Designing a minibinder for a DUF3888 protein

We start with a helical, 90-residue minibinder that sits against a DUF3888 domain-containing protein from Bacillales. Every structure and binding effect here is computed rather than measured.

Target: MKRIIIVFVGLLLVGWNGVPENELLEETLYARYHTYLDQKYSDFILCPRIRVERIKGDTRRHVAFASALNYGSHHGEIPYNRIHFTLTDTPEKGVVINKVTVEKGISEKESIIQCRKKN

Starting binder: SKALKAAFEIENILKTQPIDPKAVKEMNKNLKEFLKYSKKEGFTRAQIRSFIIGLGFKLEKRAKKEEDKLSEEEIKGTEKFMKILAKALQ

The two are predicted to dock like this:
């Protein structure tokens, strides 16, 4: 069973080739933070976005702004939510969730548009 | 959205069903639909990859939580779907 976990992580590393640098950065950030995001939206996450800024004057201290669509519950046309996280990531405390907000009432059309955005 | 519907279907199976060969077959069918329609609907490559990566993390989390309770079929299904996801990233 545990060999499955190791294999998946290794295959992610192999799949790195040919990914543009900006996509690779966001993918790496997602891999780092996904478990902390999962604490709050355990289900039905799509189209995540993550960016990181330094906390002033320190290359080791970061604030991460993450968000993702949350499907609601079932098939169909029910409105989606976008969950927004603010995290701090520091040597002494590690990753801490500082803020969680919910943007409600996102239409299916708006959800698709959010999945098209580049950054 | 055919892409969003396919994505939801995969995640619903991952949430609610034993991951046996039947579940893997159904999830793979929906993964192919997702890949086809996400491209047609203009999803970025990054967002398509993020979905696949997220499925891998969810499957891993479930396998760790249920490790001692999985049947032989479920172990086989979990391994198979993990390989399918890894291949989709390449």
């Amino acid at each position: 069973m545990k060999r499955i976990i190791i294999v998946f992580v290794g295959l992610l590393l192999v799949g790195w080739n040919g990914v543009p640098e900006n996509e690779l950065l966001e993918e790496t950030l997602y891999a780092r933070y996904h478990t902390y995001l999962d604490q709050k939206y355990s289900d039905f996450i799509l189209c995540p976005r993550i960016r990181v800024e330094r906390i002033k004057g320190d290359t080791r201290r970061h604030v991460a702004f993450a968000s993702a669509l949350n499907y609601g519950s079932h098939h169909g046309e029910i409105p989606y939510n976008r969950i927004h996280f603010t995290l701090t990531d520091t040597p002494e405390k590690g990753v801490v969730i500082n803020k969680v907000t919910v943007e409600k009432g996102i239409s299916e059309k708006e959800s698709i548009i959010q999945c098209r955005k580049k950054n | 959205s055919k892409a969003l519907k396919a994505a939801f279907e995969i995640e619903n199976i991952l949430k609610t069903q034993p991951i046996d060969p039947k579940a893997v077959k159904e999830m793979n069918k929906n993964l192919k639909e997702f890949l086809k329609y996400s491209k047609k609907e203009g999803f970025t490559r990054a967002q398509i990859r993020s979905f696949i990566i997220g499925l891998g993390f969810k499957l891993e989390k479930r396998a760790k939580k249920e490790e001692d309770k999985l049947s032989e079929e479920e172990i086989k299904g979990t391994e198979k779907f993990m390989k399918i996801l890894a291949k989709a990233l390449q």

The binder's third helix lays I53 and F57 against a target surface that includes L12, Y30 and H34, while its R45 and R49 form salt bridges with target E23 and E27. The first helix meets target Y71 and Y80, and the loop before helix 3 runs alongside target C115. Each design mutates the template, meaning the best binder so far.

Q: Would L to M at position 4, F to E at 8 and F to V at 43 be a gain or a loss for binding?

A: A large predicted loss, with no reliable placement on the target. In the template, L4 touches target Y80, F8 meets target F44, Y71 and H75, and F43 meets target C115. A charge among those rings may be costly, but any of the mutations could contribute.

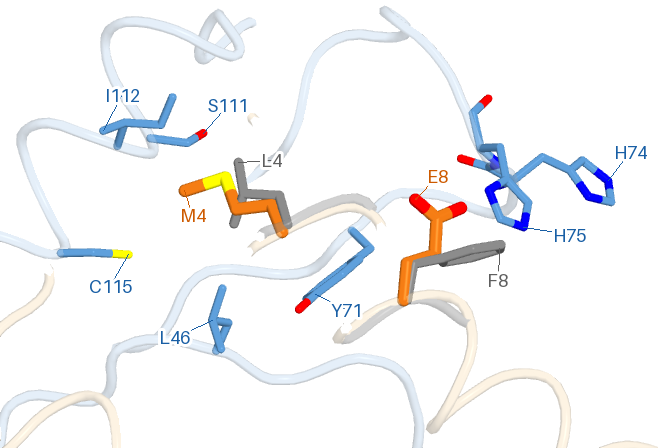
F to E at 8 and L to M at 4, overlaid on the template near target Y71 and H75, with old side chains gray, new ones orange and target residues blue. Here and below, any dashes link polar atoms that lie close in one sampled model; some don't hold up in repeat predictions, and the text doesn't count them.

Q: Does S to L at position 1 weaken the interaction?

A: Yes, predicted binding weakens greatly. Binder S1 rests against target E108 and I112, making a backbone hydrogen bond to E108. With leucine, no convincing complex emerges, suggesting that this spot suits something small and polar.

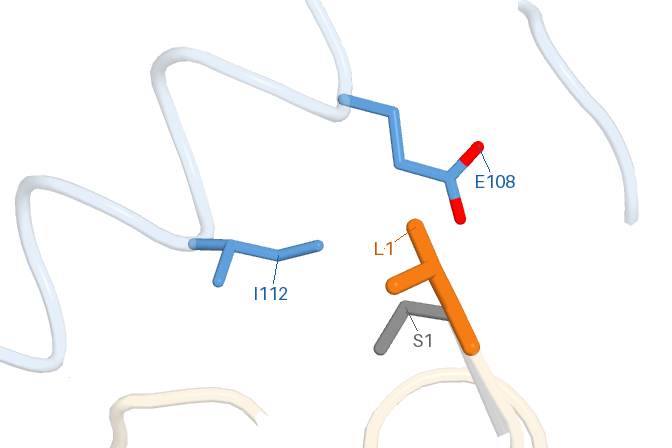
S to L at 1, overlaid on the template beside target E108 and I112.

Q: Can we make F to S at position 8, F to A at 51 and E to D at 60 without losing binding?

A: No, binding is expected to drop sharply, and the docking becomes uncertain. Binder F8 and F51 give up rings that covered target Y71 and L46, respectively. That probably matters more than shortening E60, which only grazes the target's own F8.

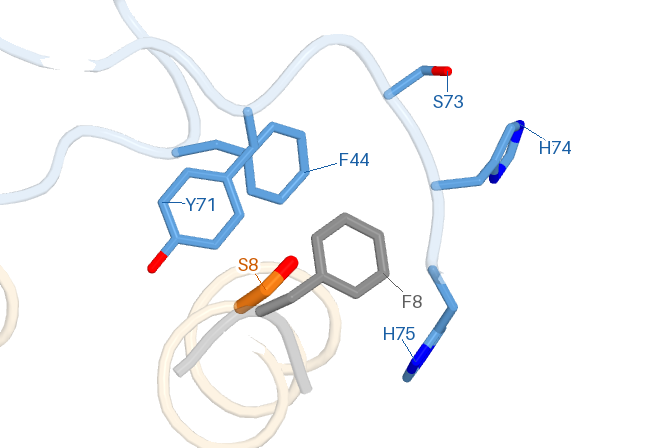
F to S at 8, overlaid on the template near target F44, Y71 and H75.

Q: Would F to N at position 8 with G to L at 56 be a gain or a loss?

A: A large computed loss, with no dependable pose. Asparagine may be a poor partner for the target's aromatic patch, or leucine may crowd target F8, which binder G56 just brushes.

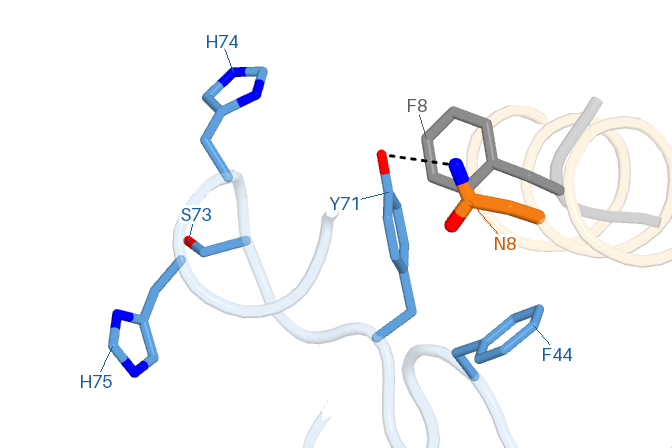
F to N at 8, near target F44, Y71 and H75.

Q: Does S to N at position 1 weaken the interaction?

A: Yes, severely in the prediction, which no longer places the binder with confidence. Asparagine is polar too, so serine's fit against target E108 and I112 may depend on its small size.

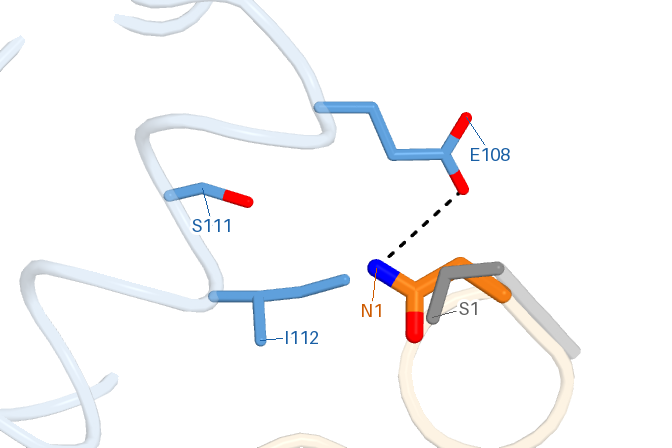
S to N at 1, beside target E108, S111 and I112.

Q: Can we safely make I to E at position 53, E to Y at 60 and E to K at 79?

A: No, predicted binding falls steeply and the pose is unresolved. Binder I53 lies against target L12, E27 and Y30, where an acid could be repelled. Lysine replaces the salt-bridge partner of target R3, and tyrosine adds bulk near target F8. Each could hurt.

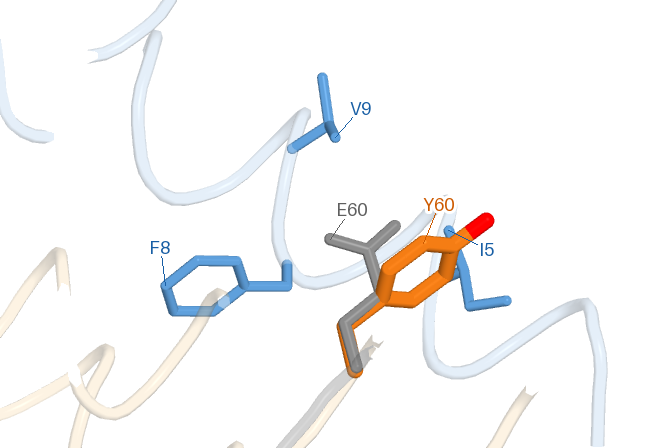
E to Y at 60, overlaid on the template near target I5, F8 and V9.

Q: Would S to N at position 1, F to D at 8 and T to S at 44 be a gain or a loss?

A: A large modelled loss, without a trustworthy complex. The position 1 mutation already does this alone, so we learn little about removing binder F8's ring or trimming T44, which touches target R116 and K117.

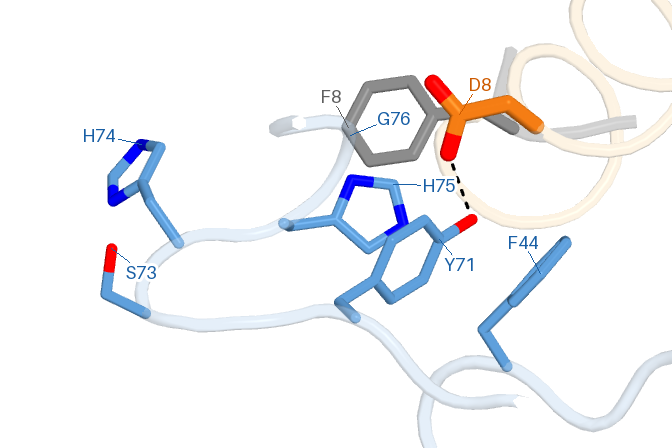
F to D at 8, near target F44, Y71 and H75.

Q: Do L to F at position 4 and I to L at 53 weaken the interaction?

A: No, it is predicted to tighten, and this design becomes the template. Binder F4 keeps target Y80, adds L46, S111, I112 and C115, and makes a backbone hydrogen bond to Y71. Binder L53 keeps target L12 and Y30 while trading E27 for F8. Better nonpolar packing at either site could explain the gain.

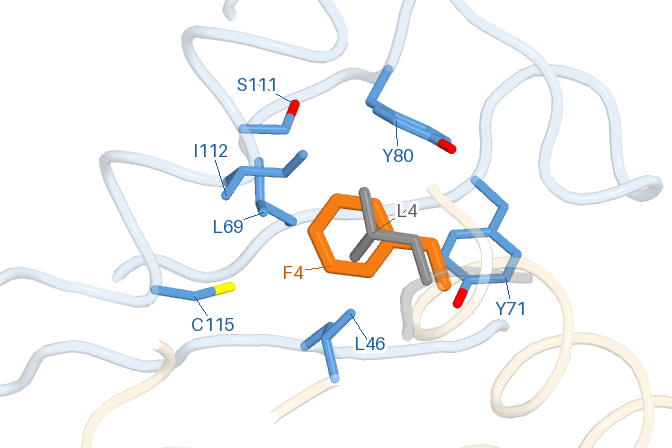
L to F at 4, among target L46, Y71, Y80 and I112.

Q: Can we make E to V at position 67 without losing binding?

A: Yes, predicted binding holds about steady, and the template stays. Binder E67 skims target I4 and valine skims K2, suggesting a peripheral position. Elsewhere, binder E79 gains a salt bridge to target R3, while binder E11 loses its hydrogen bond to target F44.

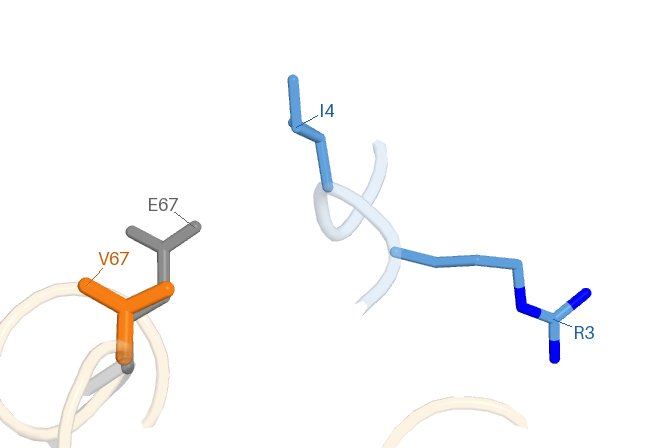
E to V at 67, near target R3 and I4.

Q: Would F to L at position 4, E to M at 11 and S to M at 50 be a gain or a loss?

A: A predicted gain, and all three carry forward. The restored L4 touches target L46 and Y80. Binder M11 gives up glutamate's hydrogen bond to the target F44 backbone and lies against D43 and I45. Binder M50 keeps target P48 and reaches E26 and Y30, with a backbone hydrogen bond to Y30. The long, flexible methionines plausibly fill spare room, though no single mutation is isolated.

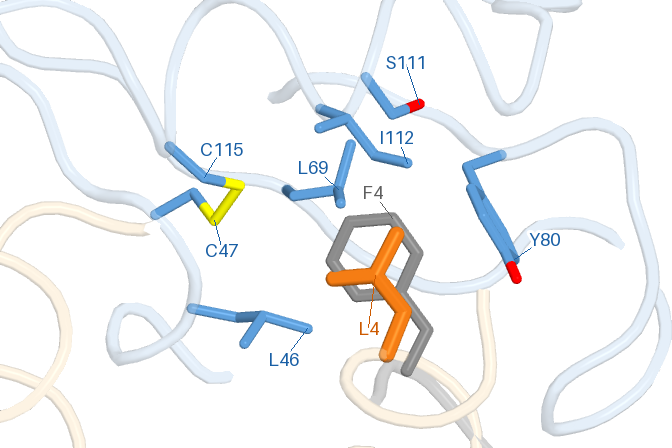
F to L at 4, among target L46, Y80 and I112.

Q: Do S to R at position 1 and F to H at 8 weaken the interaction?

A: Yes, computed binding is far weaker. Binder R1 still touches target E108 and I112 but lacks the backbone hydrogen bond. Binder F8 spans target L46, N70, Y71, G76 and Y80, whereas histidine keeps only Y71, adding a backbone hydrogen bond that apparently cannot make up the losses.

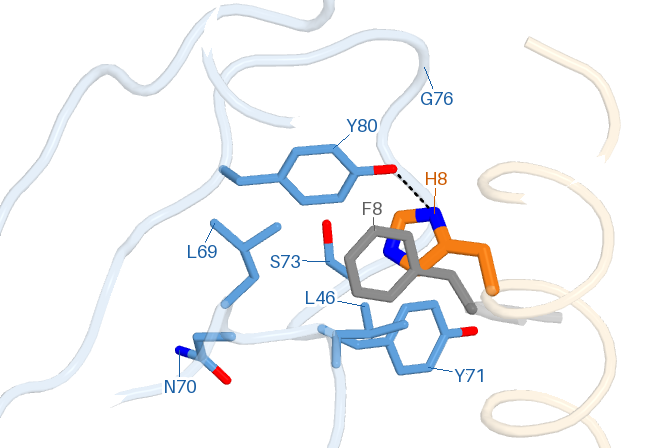
F to H at 8, near target L46, Y71 and Y80.

Q: Can we safely make S to N at position 1 and L to D at 53?

A: No, expect a large drop in binding. Binder N1 hydrogen-bonds to target S111 instead of E108. Binder D53 leaves target L12 and Y30 for F8, G10 and L11, probably poor company for a charge despite a hydrogen bond to the L11 backbone. Binder T44 also loses its backbone bond to target C115.

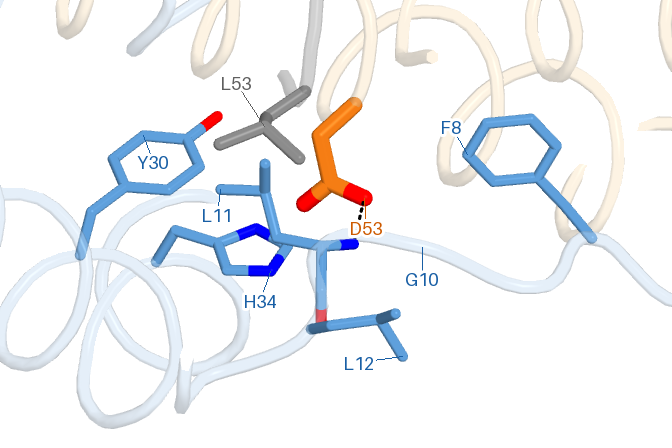
L to D at 53, near target F8, L11, L12 and Y30.

Q: Would E to K at position 73 be a gain or a loss?

A: A computed gain, so K73 joins the template. This reverses a charge on helix 4, but neither side chain has a lasting contact with the target, so the contacts do not explain it.

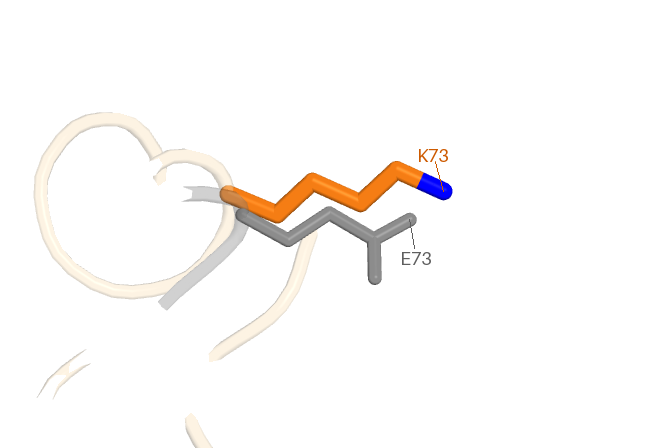
E to K at 73, with no target residue close enough to draw.

Q: Does E to P at position 67 weaken the interaction?

A: No, predicted binding is essentially unaffected, and the template keeps E67. Glutamate brushes target K2 and proline brushes M1. Proline often disrupts helices, but this outlying spot seems to tolerate it, as it does valine.

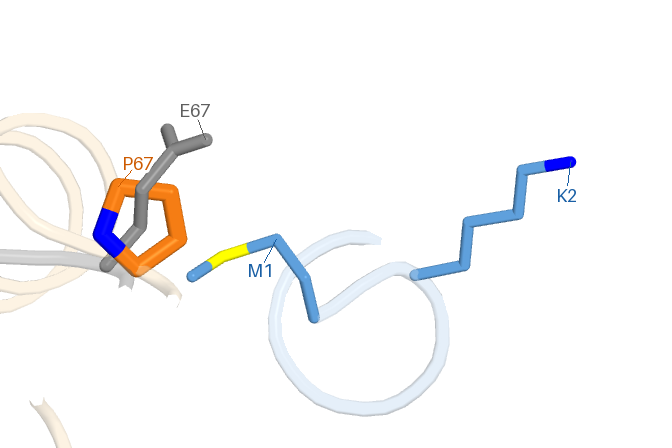
E to P at 67, near target M1 and K2.

Q: Can we make T to I at position 44 without losing binding?

A: No, predicted binding drops greatly and the binder's placement becomes unclear. Binder T44 bonds backbone to backbone with target C115 and leans on R116. Isoleucine has the same backbone, so threonine's hydroxyl or smaller size may help shape this loop.

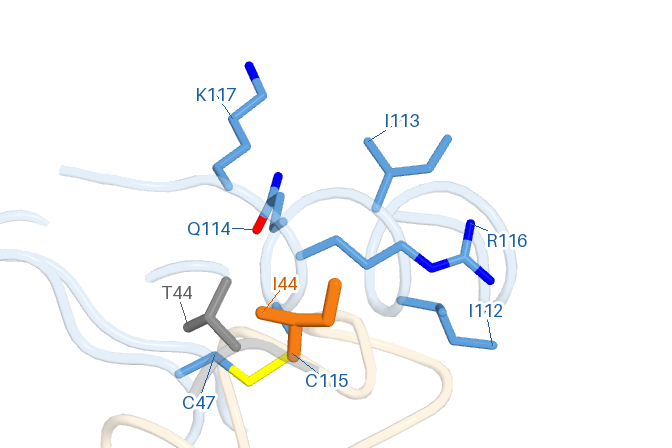
T to I at 44, overlaid on the template near target C115, R116 and K117.

Q: Would R to F at position 45 be a gain or a loss?

A: A predicted loss. Binder R45 rests on target P20 and forms a salt bridge with E23, whereas phenylalanine hardly reaches E23. Binder A46 gains a backbone hydrogen bond to that glutamate, seemingly too little to replace the charge pair.

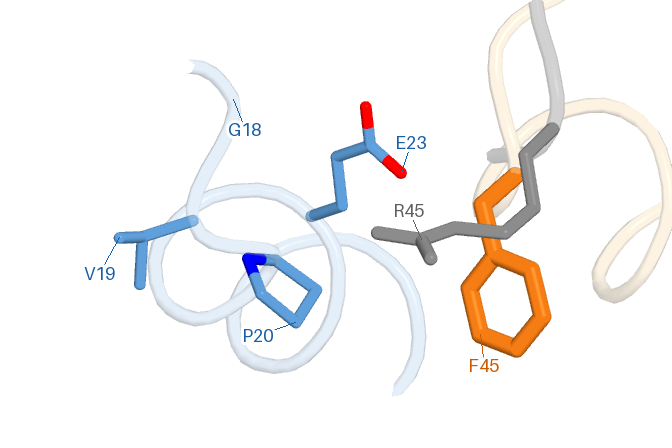
R to F at 45, near target P20 and E23.

Q: Does F to L at position 43 weaken the interaction?

A: Yes, the modelled interaction is far weaker. Binder F43 covers target C47 and C115, while leucine reaches only C115, and binder K58 loses its salt bridge to target D38. The ring's breadth seems to matter beyond its hydrophobicity.

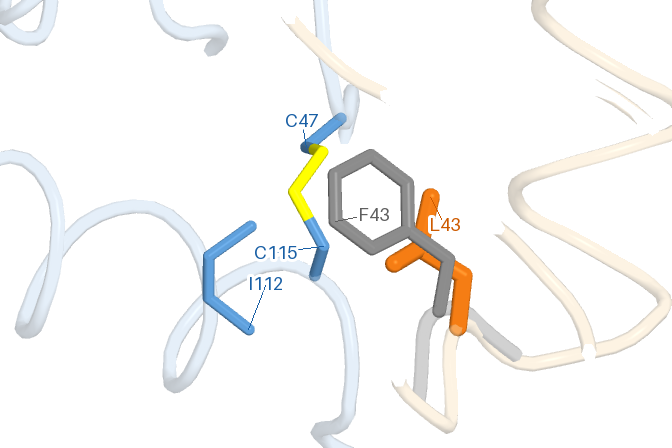
F to L at 43, beside target C47, I112 and C115.

The best design carries E to M at position 11, S to M at 50, I to L at 53 and E to K at 73. It is predicted to bind far better than the start, with a confidently modelled interface.

Final binder: SKALKAAFEIMNILKTQPIDPKAVKEMNKNLKEFLKYSKKEGFTRAQIRMFILGLGFKLEKRAKKEEDKLSEKEIKGTEKFMKILAKALQ

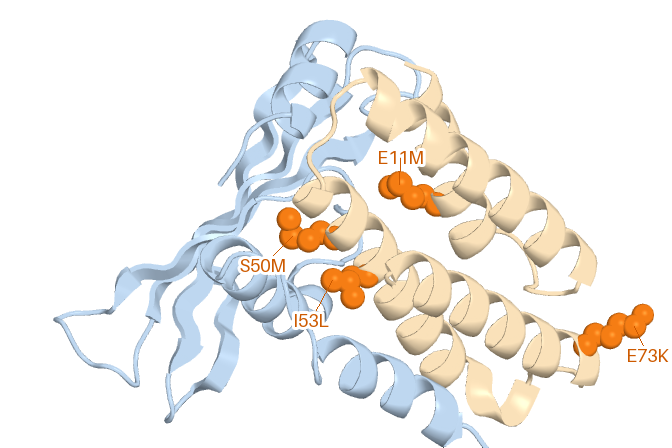
The final complex, with the target pale blue, the binder pale orange and side chains that differ from the start as orange spheres.

So what does this target want? The predictions favor broad nonpolar contact: binder L4 and F8 against target L46 and Y80, M11 against target I45, and M50 and L53 around target Y30, although these positions were only changed in combination. Single mutations give firmer support to a small serine at 1 beside target E108, an aromatic ring at 43 over target C47 and C115, threonine at 44 along target C115, and a positive arginine at 45 facing target E23. Lysine at 73 is favored for unclear reasons, and position 67 is tolerant. The predictions argue against enlarging residue 1, shrinking the ring at 43, putting isoleucine at 44 or removing the charge at 45, and, less certainly, against polar residues at 8 or acids at 53.